Student: The site on this DUF6950 family protein from Caulobacteraceae mixes greasy side chains with hydroxyls and positive charges. How does one antibody Fv accommodate them all?

Target, possibly a single domain: MLDRFLEEATARRFRDGEWDCQLFPAEWVLRVTGLDPAAEWRGRYSTALGRERILKRGGGPLAVMTKGAESVGLQRTSEPKRGDIGLIRVGGRHYGAVCLGGLWAVATSKGLAAVKPDEVERAWGGAAWLSS

Starting binder: VH: EVKLVESGGGLVKPGGSLKLSCAASGFEFSYFSMSWVRQSPEKRLEWVAEVKNFSDIAYYPDTVTGRFTISRDNAKNILYLEMSSLRSEDTAMYYCTRLNIGEGESISADYWGQGTLVTVSA VL: DILLTQSPASLSASVGETVTITCRASENVGTDLAWYQQKQGKSPQLLVYNAAILAEGVPSRFSGSGSDTQFSLKINTLQPEDFGTYYCQHSKKKPFTFGGGTKLEIK

A model of the two together, with the target as the first chain:
């Protein structure tokens, strides 16, 4: 499931409010669980500025992702596994990301990328969810 | 030290095929997308292929689509370019490059090999 | 495809001079522009990315500037080792095209 999700994601174009660095991990969780951790925010912005306003209003990217993950029953983990989601930092910027193991998948303005993070700020997974 | 070493170039007739290799060392190969860039005898540079580090998905310009295939072996740290239906305008020095996504999500070729020469001539 | 036009196509300058090379894009590329230096008989090497960020190990006499459609590479206090050809490349969208090059000859 994850490999097919990633293959489909390589054809996606970055668009704030539809497919972006915050919605990318939410789409994976939605695909696996049928529950949308970004239901409150999906489609509520269409620019980078609008995304940043939503994040600021929610207390920052960590607070927004924590609320989303908890709303669909994901649990914090200190040992993220393939298919878990997280908030990572690369080059001074935060990304919502999907764990691939040693690398993390992120949505960038240039499309899907797999990166080694400078830091994994927080990660979430669930016992009922299986990484592929 | 990052090293990229191309091989497999040579003389081939129009309509022929070649397979280029690039041996990578000095970095974690699986962390980077890779590409091929060619330089014509007139010194023009052209990007000709890219392959992602996490999948077999590849990208090509229209000038080579359907004739060139980029691939990689992450276990051996080797990048490949299979070229078929070669034409005289494919004559060039072919460089293996490592792609980096830096600040501003800006993509650049931060390391280049020394190149391998492909000559397509009747 | 986005066309990059470099100017001048060639120039000669003396050691110690300051030179500026330009790159114009046919479409807005934001700051997704890199500069490469190719010395005679060698492969290209990254000098600048994201319009203005120097690659590791590049001397501070090099500087990049510009955005959108107009970009410049400036070389202060030209050194003998700066002889070669300079290329811009955008990474806004595929295909990632290059400029035609600017050949810098040291007098």
């Amino acid at each position: 499931m994850l490999d097919r999700f990633l293959e489909e994601a390589t054809a996606r174009r970055f668009r704030d409010g539809e497919w972006d660095c915050q919605l990318f991990p939410a789409e994976w969780v939605l695909r696996v669980t049928g529950l949308d951790p970004a239901a409150e925010w999906r489609g509520r912005y269409s620019t980078a500025l609008g995304r940043e306003r939503i994040l600021k209003r929610g207390g920052g990217p960590l607070a927004v992702m924590t609320k989303g993950a908890e709303s669909v029953g994901l649990q914090r983990t200190s040992e993220p596994k393939r298919g878990d989601i997280g908030l990572i930092r690369v080059g001074g910027r935060h990304y919502g990301a999907v764990c691939l193991g040693g690398l993390w998948a992120v949505a960038t303005s240039k499309g899907l990328a797999a990166v080694k993070p400078d830091e994994v700020e927080r990660a979430w997974g669930g016992a009922a969810w299986l990484s592929s | 030290e990052v090293k990229l070493v191309e091989s497999g170039g040579g003389l081939v007739k129009p309509g022929g095929s070649l397979k280029l290799s690039c041996a990578a060392s000095g970095f974690e190969f699986s962390y980077f997308s890779m590409s091929w860039v060619r330089q014509s005898p007139e010194k023009r540079l052209e990007w000709v292929a890219e392959v992602k580090n996490f999948s077999d998905i590849a990208y090509y310009p229209d000038t080579v689509t359907g004739r060139f295939t980029i691939s990689r072996d992450n276990a051996k740290n080797i990048l490949y370019l299979e070229m078929s239906s070669l034409r005289s305008e494919d004559t060039a020095m072919y460089y293996c490059t490592r792609l980096n996504i830096g600040e501003g999500e800006s993509i650049s070729a931060d390391y280049w090999g020394q190149g391998t020469l492909v000559t397509v001539s009747a | 495809d986005i066309l990059l036009t470099q100017s001048p196509a060639s120039l000669s300058a003396s050691v110690g001079e300051t030179v500026t090379i330009t790159c114009r894009a046919s479409e807005n590329v934001g700051t997704d522009l890199a500069w490469y230096q190719q010395k005679q008989g060698k492969s290209p090497q990254l000098l600048v990315y994201n319009a203005a960020i120097l690659a590791e190990g590049v001397p501070s006499r090099f500087s990049g500037s510009g955005s959108d459609t107009q970009f410049s590479l400036k070389i202060n206090t030209l050194q003998p080792e700066d002889f070669g050809t300079y290329y811009c490349q955008h990474s806004k969208k595929k295909p990632f095209t290059f400029g035609g090059g600017t050949k810098l000859e040291i007098k």

Tutor: Burying hydrocarbon is generally favourable, but buried polar groups need partners to replace the water they lose. Every structure and binding effect here is predicted, and none is measured. Numbering is sequential along each chain, rather than following an antibody scheme, and each variant is compared with the best design so far.

Student: Does light Ser91Asp hurt binding?

Tutor: No, it is predicted to help, and we keep it. The serine only grazes target Lys110, whereas aspartate forms a salt bridge and a backbone hydrogen bond with it. Light Asp32 loses some packing against that lysine, but the added charge pairing probably outweighs this.

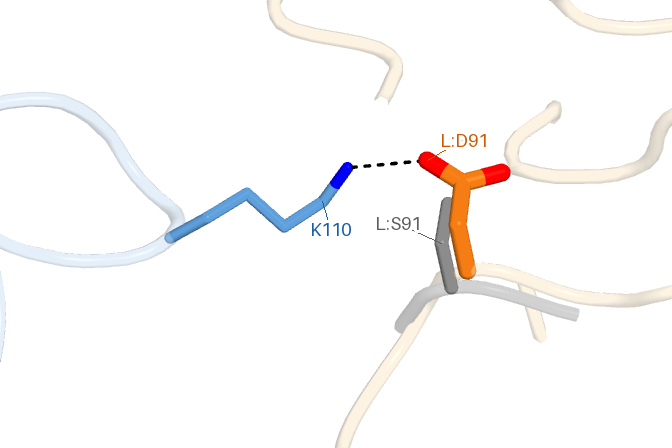
Light Ser91Asp beside target Lys110, with the old side chain gray, the new one orange and target residues blue. Here and below, any dashes link polar atoms that lie close in one sampled model; a bond that most other predictions lack is treated as absent in the text.

Student: How do heavy Ser30Trp, Tyr31Ile, Asn53Val and Glu105Ser together affect the favourability of binding?

Tutor: It falls sharply in the prediction, leaving no reliable bound arrangement. Ser30 skims target Leu103, Tyr31 rests against Leu103 and Lys116, Asn53 hydrogen-bonds to the target's Ala114 backbone, and Glu105 pairs with target Arg93. With all four replaced, none can be singled out.

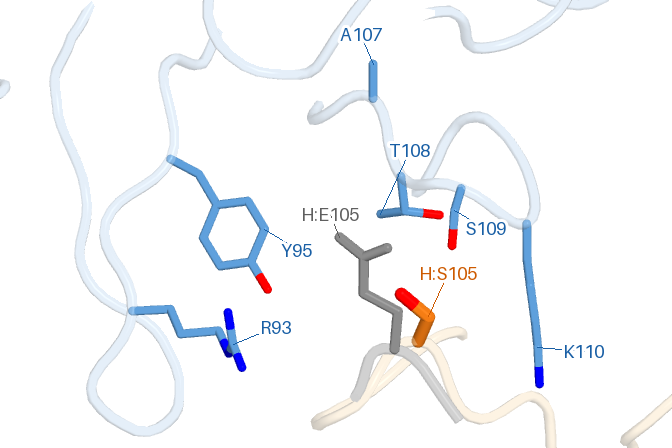
Heavy Glu105Ser near target Arg93, Tyr95 and Ser109.

Student: Could heavy Ser106Pro cost the binder some grip?

Tutor: Yes, the predicted grip loosens greatly. Ser106 hardly meets target Lys110, so its contacts don't explain why the model cannot place this variant. Proline restricts the backbone and removes its NH, which may distort CDR-H3.

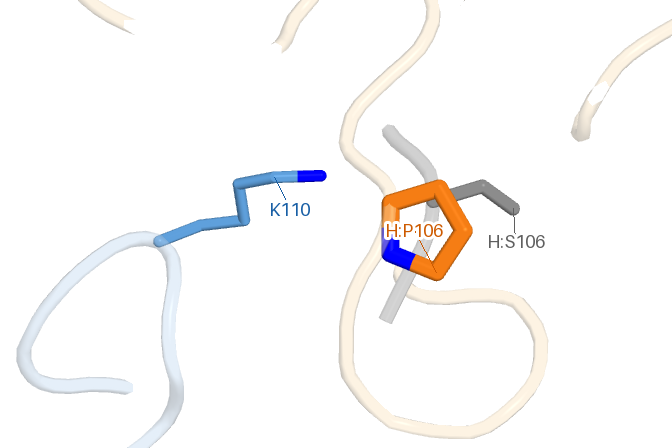
Heavy Ser106Pro beside target Lys110.

Student: Would you expect heavy Phe54Tyr, Ile57Ala, Glu105Asp and Ser106Ile to destabilise the complex?

Tutor: Yes, severely, and no dependable complex emerges. Phe54 gains a hydroxyl in largely nonpolar surroundings, position 57 has less bulk to offer target Thr10, the acid at 105 shortens, and 106 becomes branched. Any of these could contribute.

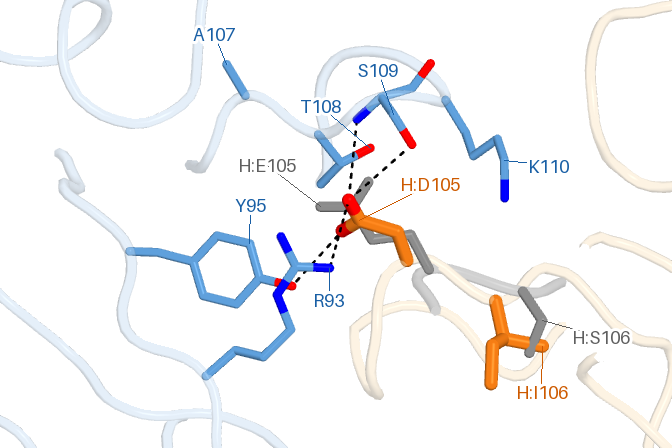
Heavy Glu105Asp and Ser106Ile near target Arg93, Ser109 and Lys110.

Student: If we make heavy Phe54Glu, do we lose affinity?

Tutor: Yes, predicted affinity plunges, and the binding geometry becomes uncertain. In CDR-H2, the phenyl ring lies against target Thr10, Leu112, Ala113 and Ala114. A carboxylate there would presumably shed water without finding a countercharge.

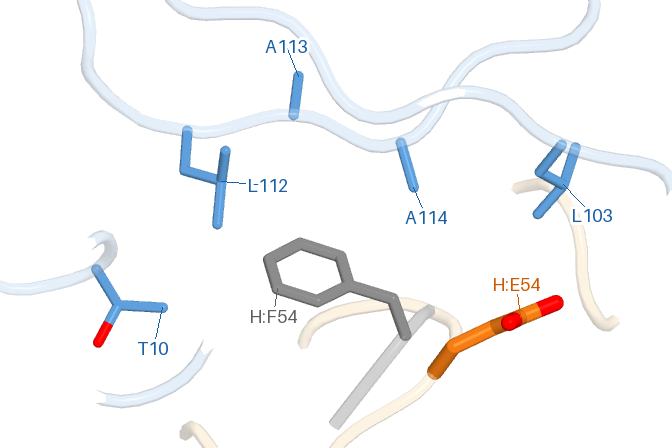
Heavy Phe54Glu, overlaid on the earlier pose, with target Thr10, Leu112, Ala113 and Ala114.

Student: Before I order heavy Ile107Pro, does it hurt binding?

Tutor: Yes, modelled binding suffers badly, with no convincing fit. Isoleucine leans against target Lys110, whose long side chain offers hydrocarbon as well as charge. Proline may sacrifice that contact, bend the loop, or both.

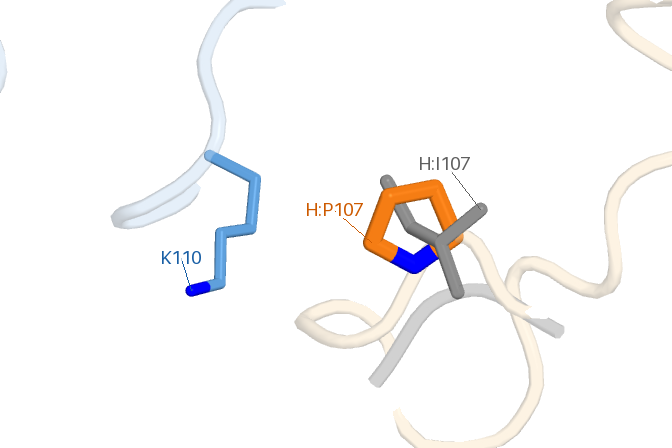
Heavy Ile107Pro beside target Lys110.

Student: What does heavy Glu105Ser alone do to the favourability of binding?

Tutor: The computed favourability drops steeply, and the model finds no trustworthy placement. Glu105 forms a salt bridge with target Arg93, hydrogen-bonds to Tyr95 and Ser109, sits against Thr108 and bonds to Lys110 through its own backbone. Serine seems to lack the reach and charge for this network. That could suffice to explain the earlier group containing it.

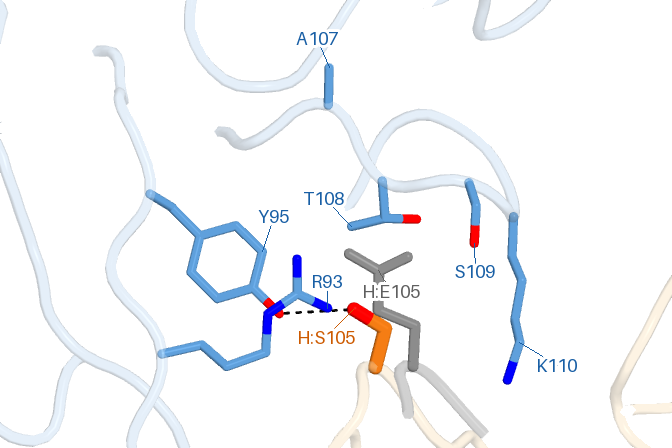
Heavy Glu105Ser with target Arg93, Tyr95, Thr108, Ser109 and Lys110.

Student: Could heavy Tyr31Asn, Asn53Tyr, Phe54Tyr and Ile107Lys loosen the grip?

Tutor: Yes, drastically in the model, which settles on no clear complex. Position 31 loses its ring beside target Leu103, adjacent tyrosines may crowd CDR-H2, and lysine at 107 could repel target Lys110. Their effects can't be separated.

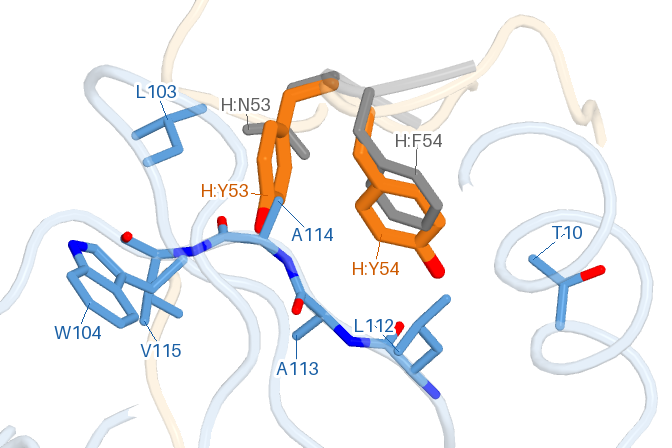
Heavy Asn53Tyr and Phe54Tyr, overlaid on the earlier pose, near target Thr10, Leu112 and Ala114.

Student: Would you expect heavy Tyr31Leu to destabilise the complex?

Tutor: No, the complex is predicted to be stabilised, so this carries forward. In CDR-H1, tyrosine touches target Leu103 and Lys116, while leucine nestles against Leu100, Leu103 and Ala114, apparently suiting that greasy patch better.

Its neighbours shift too. Heavy Phe32 reaches target Leu103, and heavy Lys52 reaches target Thr10. Heavy Asn53 gives up its bond to target Ala114 while its backbone gains one to Thr10, and heavy Phe54 leaves target Thr10 and Ala113.

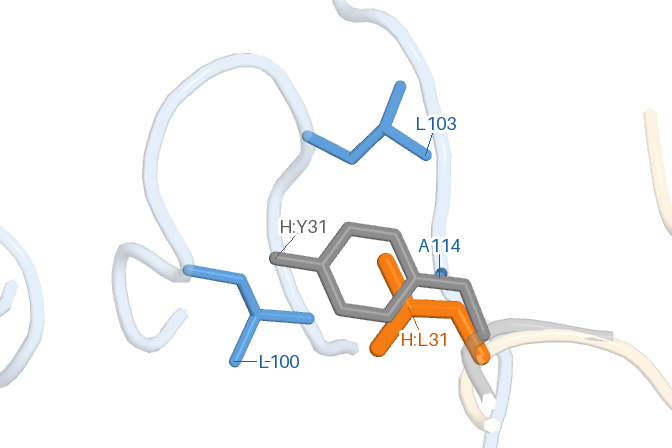
Heavy Tyr31Leu with target Leu100, Leu103 and Ala114, the old binder overlaid on the new pose.

Student: Do we lose affinity with heavy Glu105Tyr?

Tutor: Yes, predicted affinity falls a long way, and no credible bound structure remains. Tyrosine has length and a hydroxyl, but no negative charge for target Arg93. Since small serine also fares poorly, the carboxylate is probably what matters.

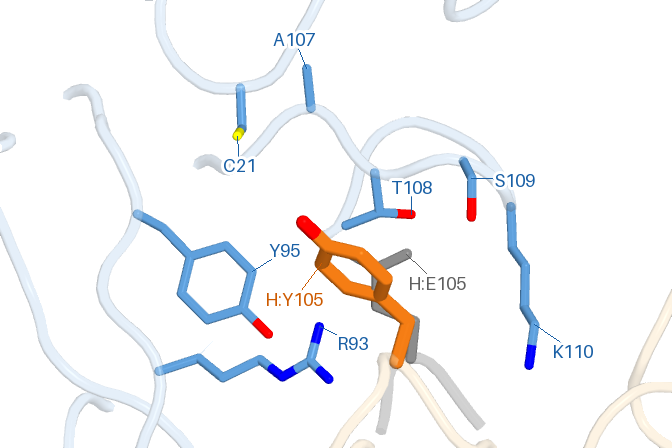
Heavy Glu105Tyr near target Arg93, Tyr95 and Ser109.

Student: Does heavy Asn53Arg hurt binding?

Tutor: No, it's essentially neutral in the prediction, so asparagine stays. Both residues hydrogen-bond to the target's Leu112 backbone. Arginine loses the bond to target Thr10 but lies against Ala113, plausibly an even trade.

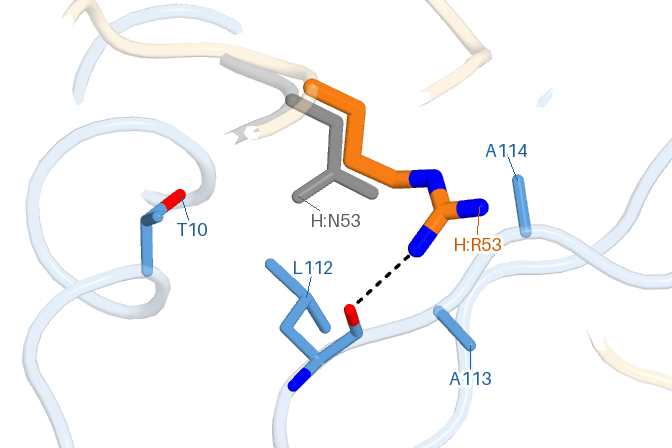
Heavy Asn53Arg with target Thr10, Leu112 and Ala113.

Student: How does heavy Asn53Ser affect the favourability of binding?

Tutor: It goes up in the model, and serine is retained. Yet the hydrogen bonds to target Thr10 and Leu112 both disappear, leaving only a glancing touch on Thr10. The contacts don't explain this gain.

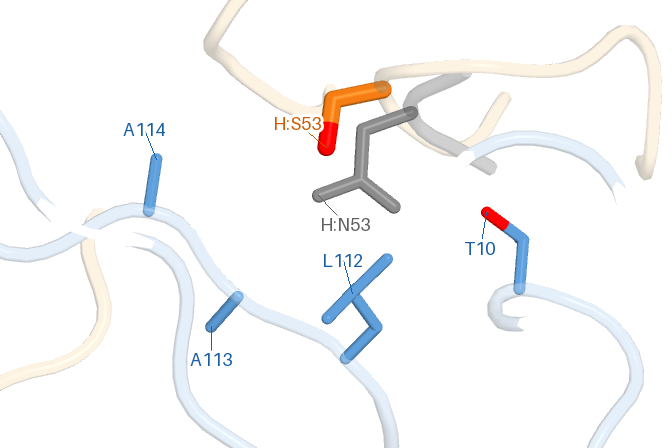
Heavy Asn53Ser near target Thr10 and Leu112.

Student: Could heavy Ser53Leu, Phe54Ile, Ile101Leu and Glu103Val cost us some grip?

Tutor: No, the predicted grip tightens, and all four carry forward. Leu53 gains contact with target Ala113. Phe54 by now touches target Leu6, Leu100 and Leu112, whereas isoleucine lies along the target's helix at Leu6, Glu7 and Thr10. Heavy Lys52 and Ser55 gain hydrogen bonds to that threonine.

In CDR-H3, Leu101 keeps the contacts with target Thr108 and Ala113, and Val103 still meets target Gly91, now without a charge. A better nonpolar fit is plausible, but the credit belongs to the group.

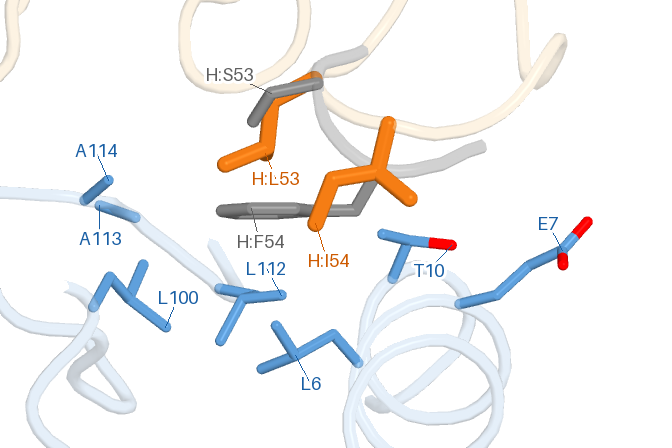
Heavy Ser53Leu and Phe54Ile near target Leu6, Glu7, Thr10 and Ala113.

Student: Would you expect heavy Lys52Asp, Ile54His and Glu105Trp, with light Asp32Glu, to destabilise the complex?

Tutor: Yes, greatly, and the model yields no secure arrangement. The replacements remove the lysine bonded to target Thr10's backbone, make position 54 more polar, strip target Arg93 of its partner and lengthen an acid paired with target Lys110. Earlier variants make Glu105Trp a suspect, though it isn't isolated here.

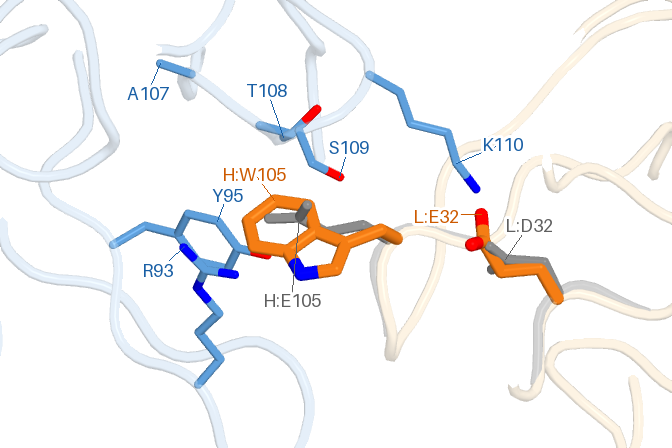
Heavy Glu105Trp and light Asp32Glu, overlaid on the earlier pose, near target Arg93 and Lys110.

Student: Which design comes out best overall?

Tutor: The one carrying light Ser91Asp and heavy Tyr31Leu, Asn53Leu, Phe54Ile, Ile101Leu and Glu103Val, relative to the start. It is predicted to bind far better than the starting design, with a confidently modelled interface.

Final binder: VH: EVKLVESGGGLVKPGGSLKLSCAASGFEFSLFSMSWVRQSPEKRLEWVAEVKLISDIAYYPDTVTGRFTISRDNAKNILYLEMSSLRSEDTAMYYCTRLNLGVGESISADYWGQGTLVTVSA VL: DILLTQSPASLSASVGETVTITCRASENVGTDLAWYQQKQGKSPQLLVYNAAILAEGVPSRFSGSGSDTQFSLKINTLQPEDFGTYYCQHDKKKPFTFGGGTKLEIK

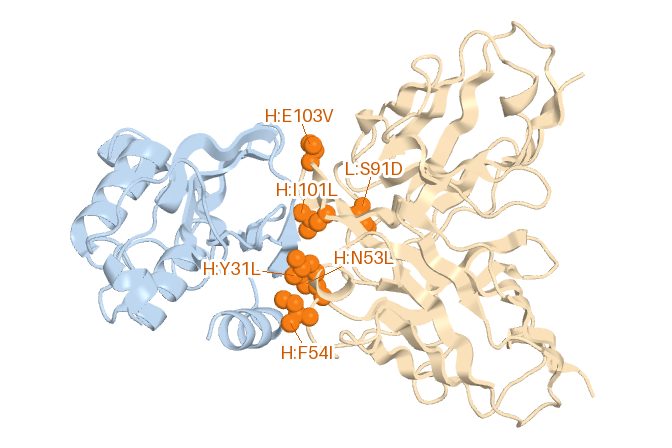
The whole final complex, with the target pale blue, the binder pale orange and side chains that differ from the start as orange spheres.

Student: So what does this target want from a binder?

Tutor: The predictions favour acids facing its positive charges: glutamate at heavy 105 for target Arg93, Tyr95 and Ser109, and aspartates at light 32 and 91 for target Lys110, with heavy Ile107 alongside.

Elsewhere they favour hydrophobic side chains: leucine at heavy 31 against target Leu100 and Leu103, and, with support only as a group, heavy Leu53, Ile54, Leu101 and Val103. Heavy Lys52, Ser55 and Ile57 surround target Thr10, while heavy 53 tolerates quite different residues.

They disfavour removing the carboxylate at heavy 105, putting an acid at heavy 54, and placing proline at heavy 106 or 107.